The target is the mutator protein MutT4.

Target sequence: MNYVKYLREYIGHKPVILNGTSVIVLDEENRVLLQKRTYLQNNWGLPGGIMDMGETIEETGIREVFEETGLKVSNLKLVNVYSGEDFYMKLPNEDEFYLVNAVYVTRDYEGELQVDNEEGTELKFFPLDDLPKYMVKSHRRFIEELVEEKKI

Starting binder, the first template: SEEAEARAKSYIDQYFRVVREDGSKEAIQEFFSKNLEEMLKLHEEALEDPDFDESVFEQLEFILEFYFQ

Predicted complex (target, then binder):
């Protein structure tokens, strides 16, 4: 059972704190895997999602990357943990939450990318020095901070 | 810009007011019939603005996605 769905049955729309992950997957050419995040605009972002009950946060990252991209990742290394007011969200159904987001990086993956044509999603590896113009602003920040600090 | 950000917040507040006070399919559809074009323009403007508040941007985007679903 999805943890968020379970929680909302008891708490309704009230603000909560949720734990999640974003995963920077790098290929052999040092390009980052991004997913088109919306059907509306070309707004790219990192694969990731919300932690379910009983998972380690690394397991969340592995599961979400597989579900969203088809790739099986391993050897996730923690880049940073982001939180606070900048990670507040209110959804169209009035659900509110603050995200504590653990950002991971890995170069270790297997499998082939899977594109979900029904939802209009797209997956692509982008050069780190040529990230798409339209992307989730916090995710761009995560990548840029990784590049600056990790010498890649 | 601060002006575009304020306008986006206004549409977001109006949306949630409609949901809270009525919530009917008809009321929500009427809200979009009046406001969709301007909200799409603001969304596109926000995509171009690196200083646009990300929370406001994401709320605007999710509301628009909800309409298209």
């Amino acid at each position: 059972m999805n943890y968020v769905k379970y929680l909302r049955e008891y708490i309704g729309h009230k603000p909560v704190i949720l734990n999640g992950t974003s995963v920077i997957v790098l290929d052999e050419e040092n390009r980052v895997l991004l997913q088109k995040r919306t059907y509306l605009q070309n707004n790219w972002g990192l694969p990731g999602g919300i932690m379910d009950m009983g998972e380690t946060i690394e397991e969340t990252g592995i599961r979400e990357v597989f579900e969203e991209t088809g790739l099986k990742v391993s050897n996730l290394k923690l880049v940073n943990v982001y939180s606070g007011e900048d990670f507040y969200m209110k959804l169209p159904n009035e659900d509110e939450f603050y995200l504590v987001n653990a950002v991971y990086v890995t170069r270790d993956y297997e499998g082939e990318l899977q594109v979900d044509n029904e939802e209009g999603t797209e997956l692509k590896f982008f050069p780190l020095d040529d990230l798409p113009k339209y992307m989730v602003k916090s995710h761009r920040r995560f990548i840029e901070e990784l590049v600056e600090e990790k010498k890649i | 810009s601060e002006e575009a950000e304020a306008r986006a917040k206004s549409y977001i507040d109006q949306y949630f007011r409609v949901v809270r006070e009525d919530g009917s399919k008809e009321a929500i559809q009427e809200f979009f019939s009046k406001n969709l074009e301007e909200m799409l323009k603001l969304h596109e403007e926000a995509l171009e603005d690196p200083d646009f508040d990300e929370s406001v941007f994401e709320q605007l985007e999710f509301i628009l996605e909800f309409y298209f679903q």

However plausible they look, the structures and binding effects described here are computed predictions, not measurements.

## Mutant 1: positions 16 and 58

After the swaps F16->E and E58->M, is the binder predicted to attach better than before?

Result: No, it is predicted to attach less well. In the template, F16 on helix 1 rests against target K90, L91, P92 and E94, while E58 on helix 3 meets target M89. The mutant has no reliable pose. Trading an aromatic ring for an acid beside target E94 may be costly, but either swap could be responsible.

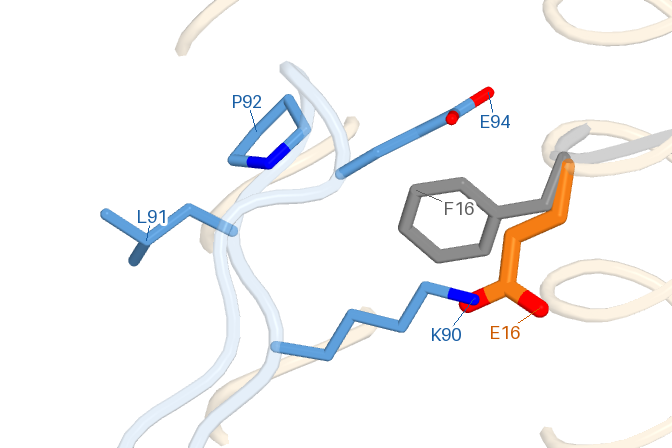
F16->E overlaid on the template's pose, with the old side chain gray, the new one orange, and target K90, L91, P92 and E94 blue. These views use one predicted model apiece and draw its polar contacts as dashes; the text goes by what most predictions agree on, which may be fewer bonds.

## Mutant 2: positions 15 and 64

What is the likely effect of Y15->M with L64->W?

Result: A predicted loss in binding. Binder Y15 lies against target P92 and hydrogen-bonds to its backbone, and binder L64 touches target L40. Methionine lacks tyrosine's hydroxyl, and tryptophan may be too bulky. The mutant cannot be placed with confidence, so both explanations are tentative.

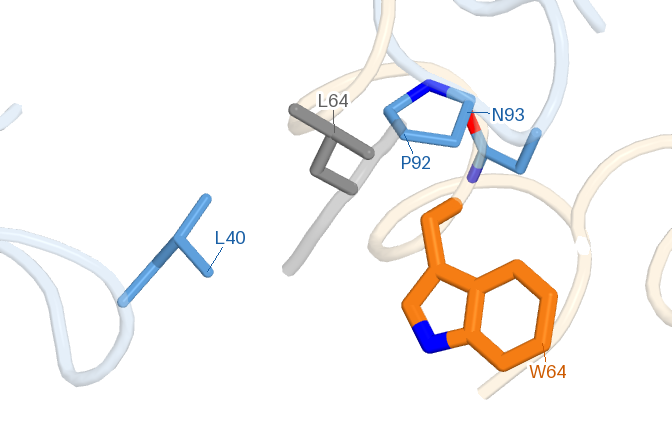
L64->W overlaid on the template's pose, near target L40, P92 and N93.

## Mutant 3: position 59

Up, down or flat: where does Q59->W send predicted binding?

Result: Down, by a lot. Binder Q59, on helix 3, hydrogen-bonds to the backbone of target K90. With tryptophan there, no convincing complex emerges. The large ring probably sacrifices that bond and crowds the target's strand.

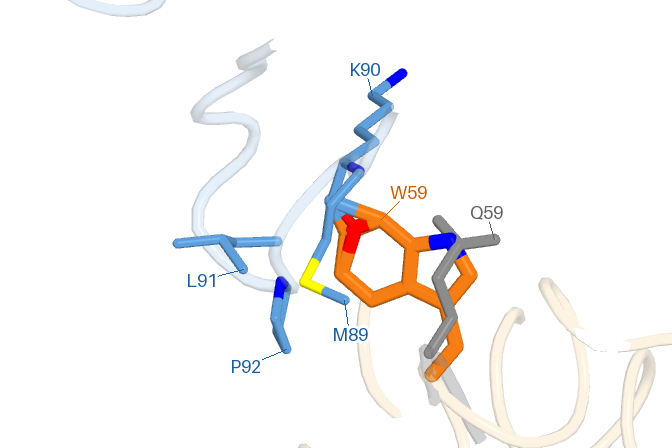
Q59->W beside target M89, K90, L91 and P92.

## Mutant 4: position 54

Is the E54->D mutant expected to bind more tightly than the template?

Result: No, about as tightly in the model. Binder E54 hydrogen-bonds to the backbone of target K137 and S138 and to the S138 side chain. The shorter aspartate gives up these bonds but stays against K137 and forms a salt bridge with it, which may balance the loss. The template keeps E54.

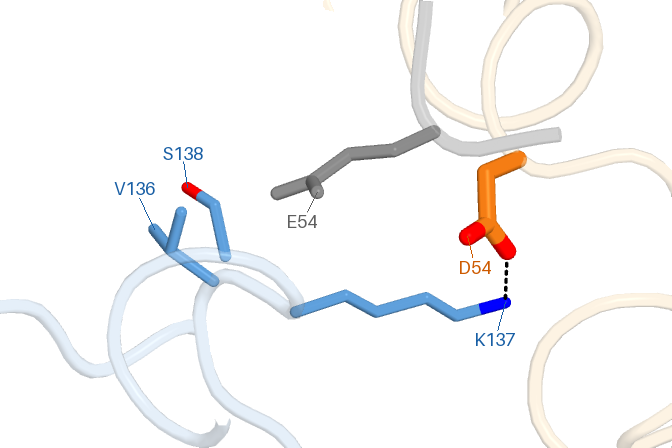
E54->D beside target V136, K137 and S138.

## Mutant 5: position 16

True or false: F16->Q would outperform the template in predicted binding.

Result: False, it is predicted to underperform. The ring that covers target K90, L91, P92 and E94 is gone, and the binder's placement becomes uncertain. Since even a neutral replacement hurts on its own, the broad nonpolar face of binder F16 seems to matter.

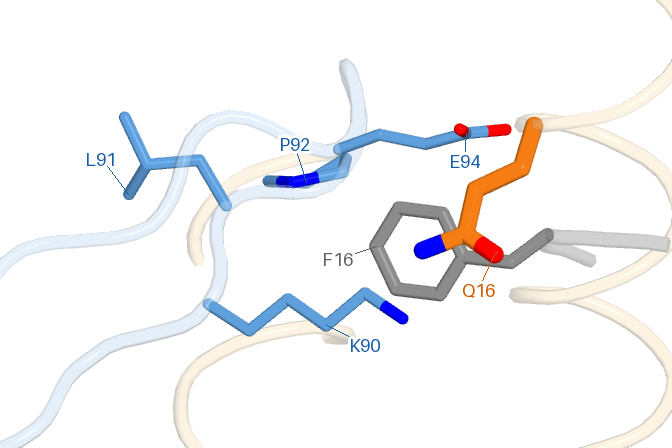
F16->Q beside target K90, L91, P92 and E94.

## Mutant 6: position 46

What is the verdict on A46->L: tighter, looser or the same?

Result: About the same, as modelled. Binder A46, on helix 2, only grazes target K137, and leucine finds no lasting contact. The extra hydrophobic surface apparently has no partner, and the swap is not kept.

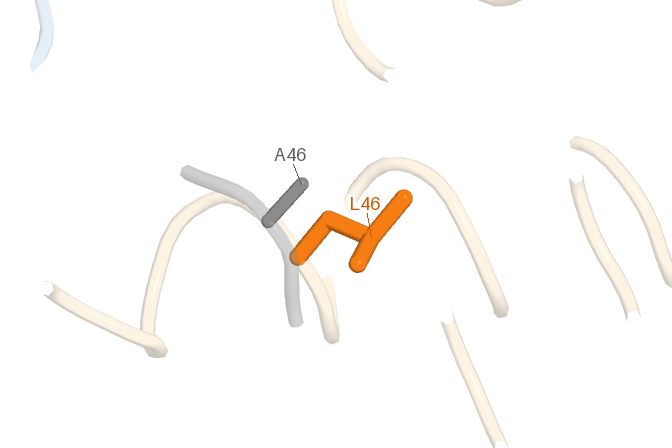
A46->L, with no target residue near enough to be drawn.

## Mutant 7: position 20

Does the binder attach better after R20->L?

Result: No, it is predicted to attach less well. Binder R20, on helix 1, just brushes target E94, and the mutant has no dependable pose. Losing a positive charge near that acid could matter, but so faint a contact does not settle the cause.

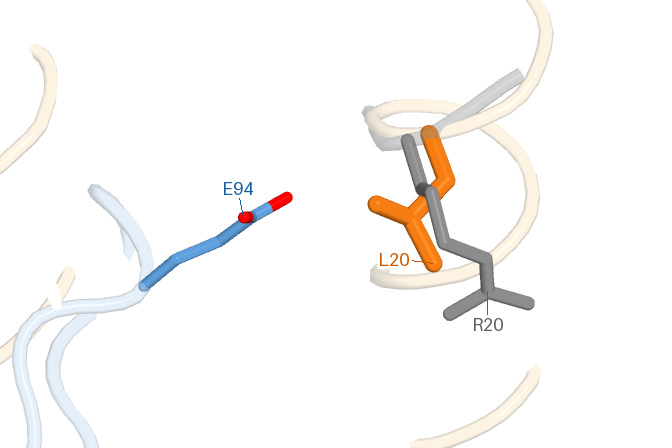
R20->L overlaid on the template's pose, near target E94.

## Mutant 8: position 69

What is Q69->F likely to do?

Result: It is expected to weaken binding. Q69, the binder's last residue, has no steady partner on the target, and with phenylalanine the complex cannot be modelled confidently. The contacts do not explain this loss.

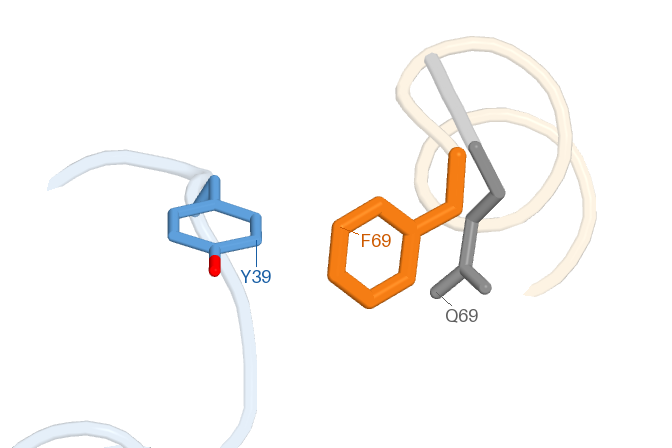
Q69->F near target Y39.

## Mutant 9: positions 57 and 62

Up, down or flat: how do F57->T and F62->A together affect binding?

Result: Up, with a large predicted gain. On helix 3, F57 lies against target N43, whereas T57 meets target K137. Binder F62 spans target M89, L91 and P92, whereas A62 touches only P92. Elsewhere, binder E48 settles against target K133, binder D49 gains a backbone hydrogen bond to target K137, and binder E54 comes near the like-charged target D86.

Smaller side chains may let the helix seat better, though neither swap can be credited alone. This mutant becomes the template.

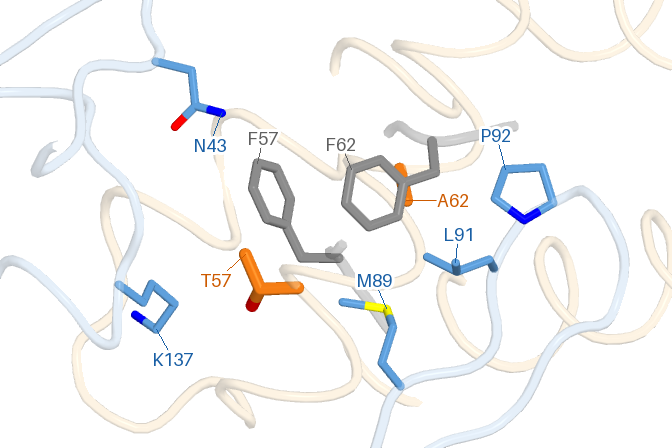
F57->T and F62->A among target N43, M89, L91, P92 and K137.

## Mutant 10: position 64

Does the L64->F mutant bind more tightly than the new template?

Result: No, it is predicted to bind far less tightly. Binder L64 makes a hydrophobic contact with target L40, and phenylalanine leaves no trustworthy pose. Both side chains are nonpolar, so size or shape is the likely problem, as it may be for tryptophan in mutant 2.

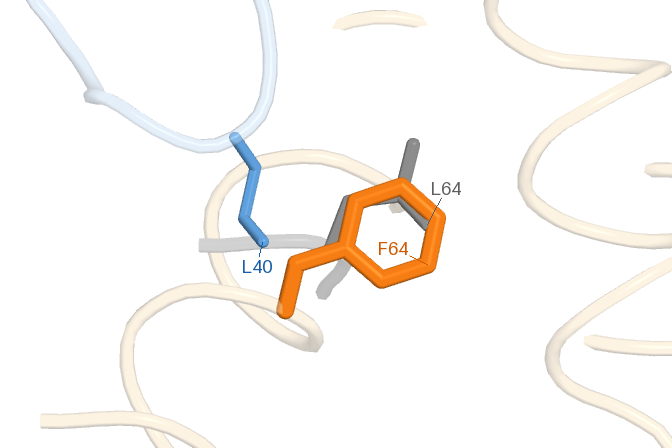
L64->F beside target L40.

## Mutant 11: position 61

True or false: E61->L would outperform the template.

Result: False, the two are predicted to roughly tie. Leucine keeps the contact with target L40 but cannot hydrogen-bond to target N43. Binder E58 also loses its bond to target S138, and binder E65 leaves target L40. These contacts seem dispensable here, and the template is unchanged.

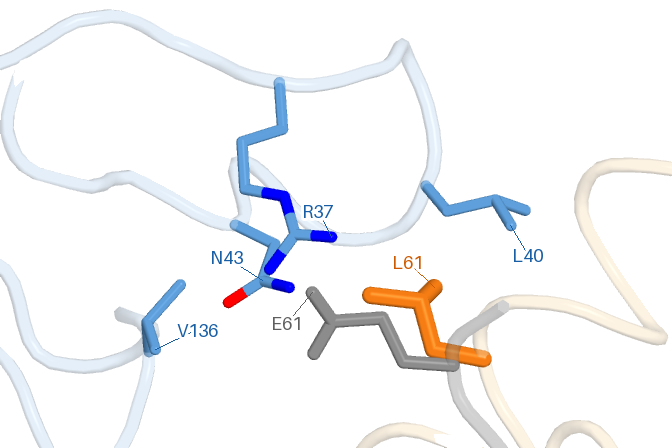
E61->L among target R37, L40, N43 and V136.

## Mutant 12: position 53

Tighter, looser or the same with D53->N?

Result: Tighter, by prediction. Binder D53 sits in the loop before helix 3, close to another acid, target D86. Asparagine has nearly the same shape without the charge and touches D86 only lightly. The gain probably comes from relieving repulsion. N53 joins the template.

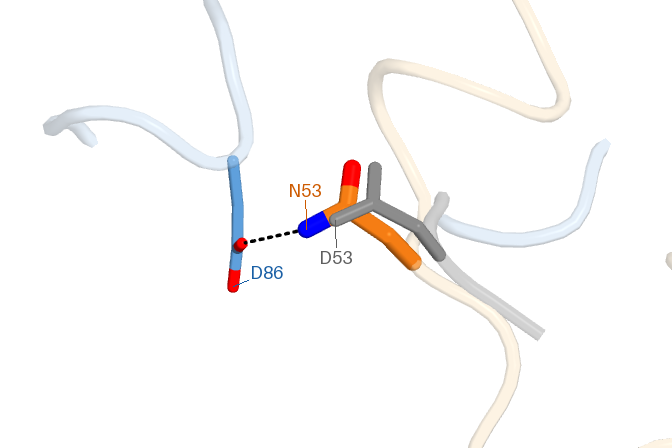
D53->N beside target D86.

## Mutant 13: positions 52 and 65

With F52->Q and E65->I, does the binder attach better than before?

Result: No, it is modelled to attach about as before. Either residue at binder position 52 merely skims target K137. Binder E65 rests on target Y39 and L40, while isoleucine hardly reaches L40. Neither original side chain appears essential, and neither swap is carried forward.

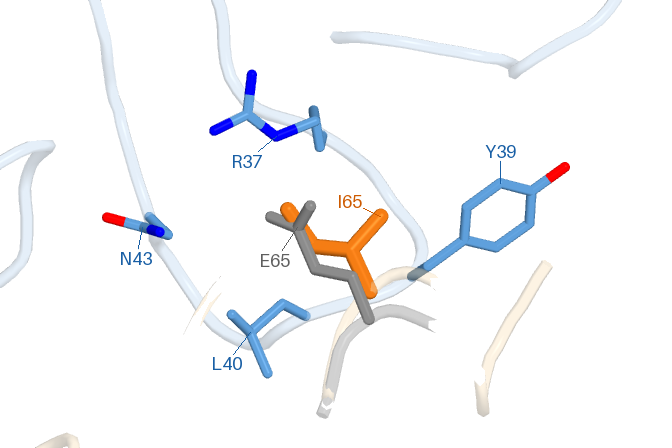
E65->I among target R37, Y39, L40 and N43.

## Mutant 14: position 61

What is the likely effect of E61->D?

Result: No real change in predicted binding. The shorter acid still hydrogen-bonds to target N43, although binder E58 loses its bond to target S138 and binder Q59 its contact with target M89. Position 61 again looks tolerant, and the template keeps E61.

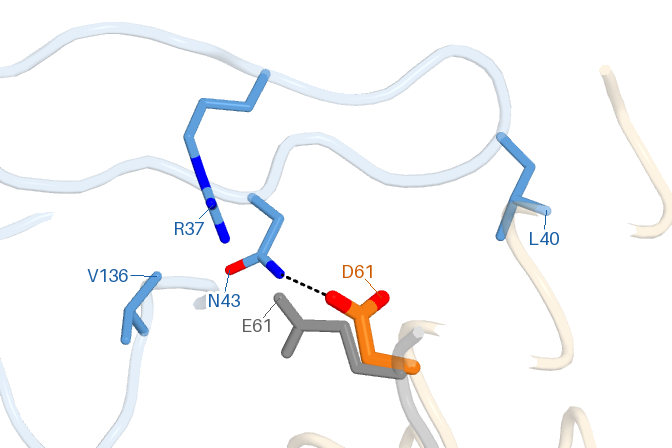
E61->D among target R37, L40, N43 and V136.

## Mutant 15: position 53

Does N53->Y move binding up or down, or leave it flat?

Result: Down, in the prediction. Tyrosine gives up asparagine's light touch on target D86 and finds no steady partner. Binder S55 loses its hydrogen bond to the backbone of target Y88, and binder F16 leaves target E94. New contacts, from binder L47 and F52 to target K137 and from binder Q59 to target K90, apparently do not compensate. Being neutral seems insufficient here, perhaps because a large ring shifts the binder.

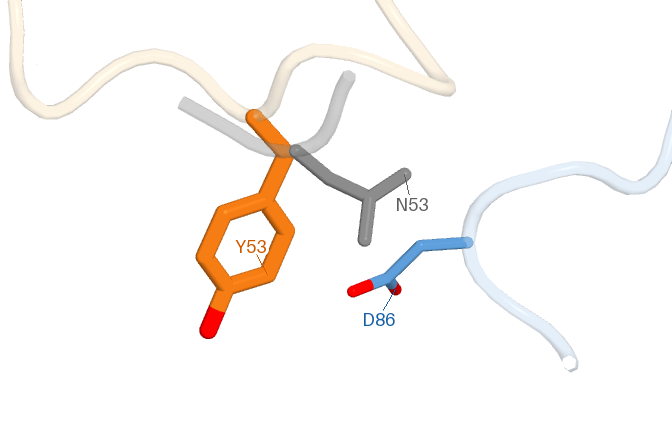
N53->Y near target D86.

## Mutant 16: positions 49 and 61

Does a mutant with D49->E and E61->M bind more tightly than the template?

Result: No, it is expected to bind about as tightly. Binder residue 49 bonds to target K137 through its backbone, which glutamate can do too. Binder M61 leans on target N43 in place of the hydrogen bond. Binder E58 loses its bond to target S138, while binder L40, E44 and E65 gain contacts with target L40, Y134 and T38, respectively. The changes may cancel, and the template stands.

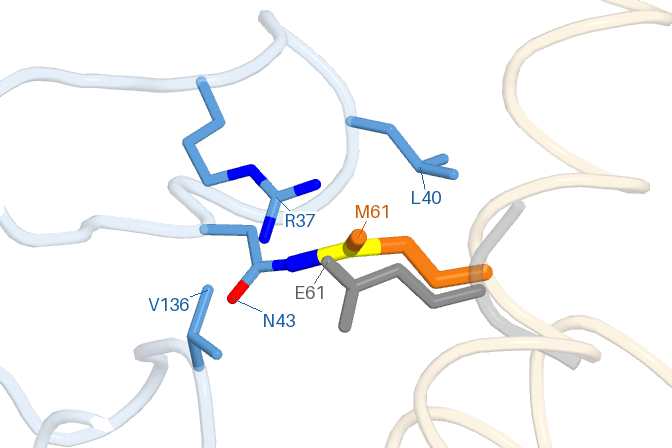
E61->M among target R37, L40, N43 and V136.

## Mutant 17: position 62

True or false: A62->M would bind the target better than the template does.

Result: False, its predicted binding is weaker. Methionine touches target P92 just as alanine does, adding bulk without a new partner. This suggests that the present pose leaves little room at binder position 62, in keeping with mutant 9.

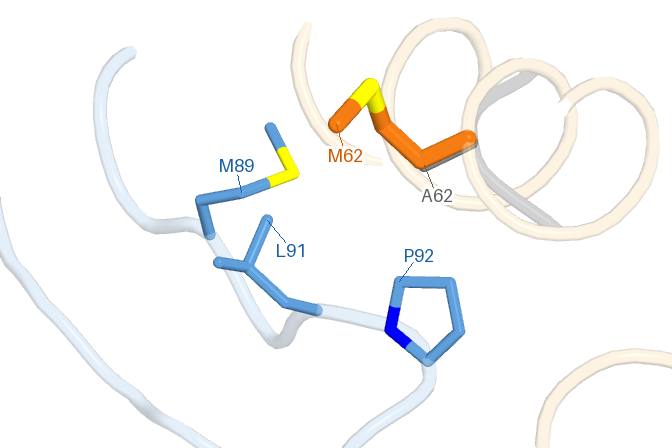
A62->M beside target M89, L91 and P92.

## Mutant 18: position 54

What is the verdict on E54->I: tighter, looser or the same?

Result: Tighter, as computed. In this template, E54 forms a salt bridge with target R141 but also lies near the acidic target D86. Isoleucine gives up the bridge and stays against target K137 and S138, while binder S55 gains a backbone-to-backbone hydrogen bond with D86. Removing the charge, which E54->D retains, plausibly lets the helix approach that target loop. I54 enters the template.

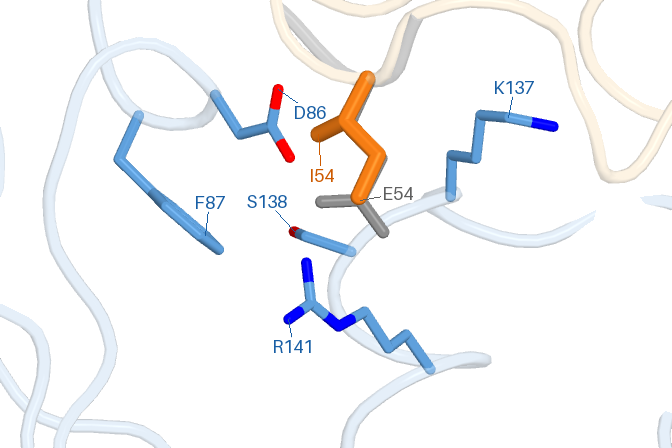
E54->I among target D86, F87, K137, S138 and R141.

## Mutant 19: positions 54 and 59

After I54->L and Q59->D, does the binder attach better?

Result: No, it is predicted to attach less well. Binder L54 keeps target K137 and S138 and also reaches D86 and F87. Binder D59 trades contact with target Y88 and M89 for a hydrogen bond to the K90 backbone. Binder E58 now touches target M89 but loses its bond to the S138 backbone, and binder N53 and S55 lose theirs to target D86. Those losses may outweigh the gains, though the swaps cannot be judged separately. Neither is kept.

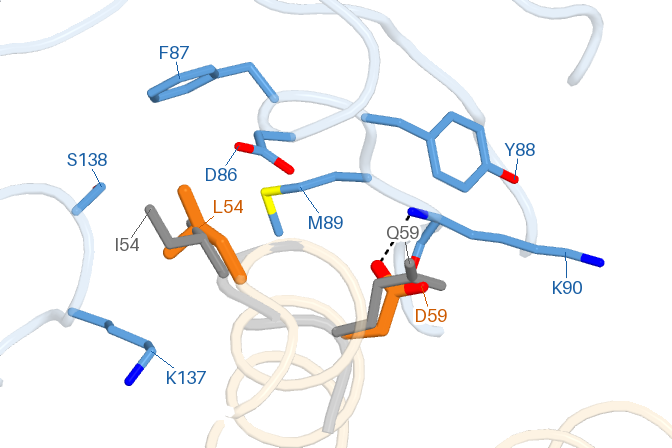
I54->L and Q59->D among target D86 to K90, K137 and S138.

## What the target wants

The best design is mutant 18, which carries D53->N, E54->I, F57->T and F62->A. It is predicted to bind far better than the start, with a confidently modelled interface.

Final binder: SEEAEARAKSYIDQYFRVVREDGSKEAIQEFFSKNLEEMLKLHEEALEDPDFNISVTEQLEAILEFYFQ

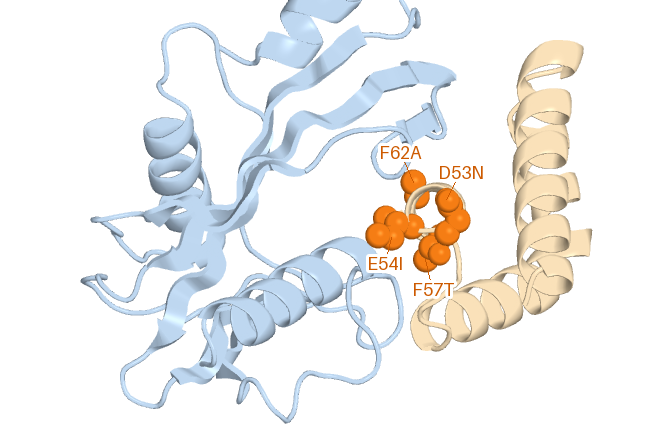
The final complex, with the target pale blue, the binder pale orange, and side chains that differ from the start as orange spheres.

The predictions favor a binder that covers two nonpolar patches. Around target P92, they favor aromatic F16, accompanied by Y15 and F66, and a small residue at binder position 62. The large gain comes with A62 and T57 together. At target L40, they favor leucine at binder position 64, with H43 and F68 alongside.

Near target D86, they favor uncharged side chains of modest size: asparagine at binder position 53 and isoleucine at 54, with S55 hydrogen-bonding to the target's backbone. Glutamine suits binder position 59, against target Y88 and M89. Binder E44 and E48 add polar contacts around target K133 and Y134, while binder position 61 accepts acidic and nonpolar residues alike.

The predictions argue against acids facing target D86, polar replacements for binder F16, and added bulk at binder positions 53, 59, 62 and 64. Extra hydrophobic surface at the fringe, at binder positions 20, 46 or 69, brings no predicted benefit and can do harm.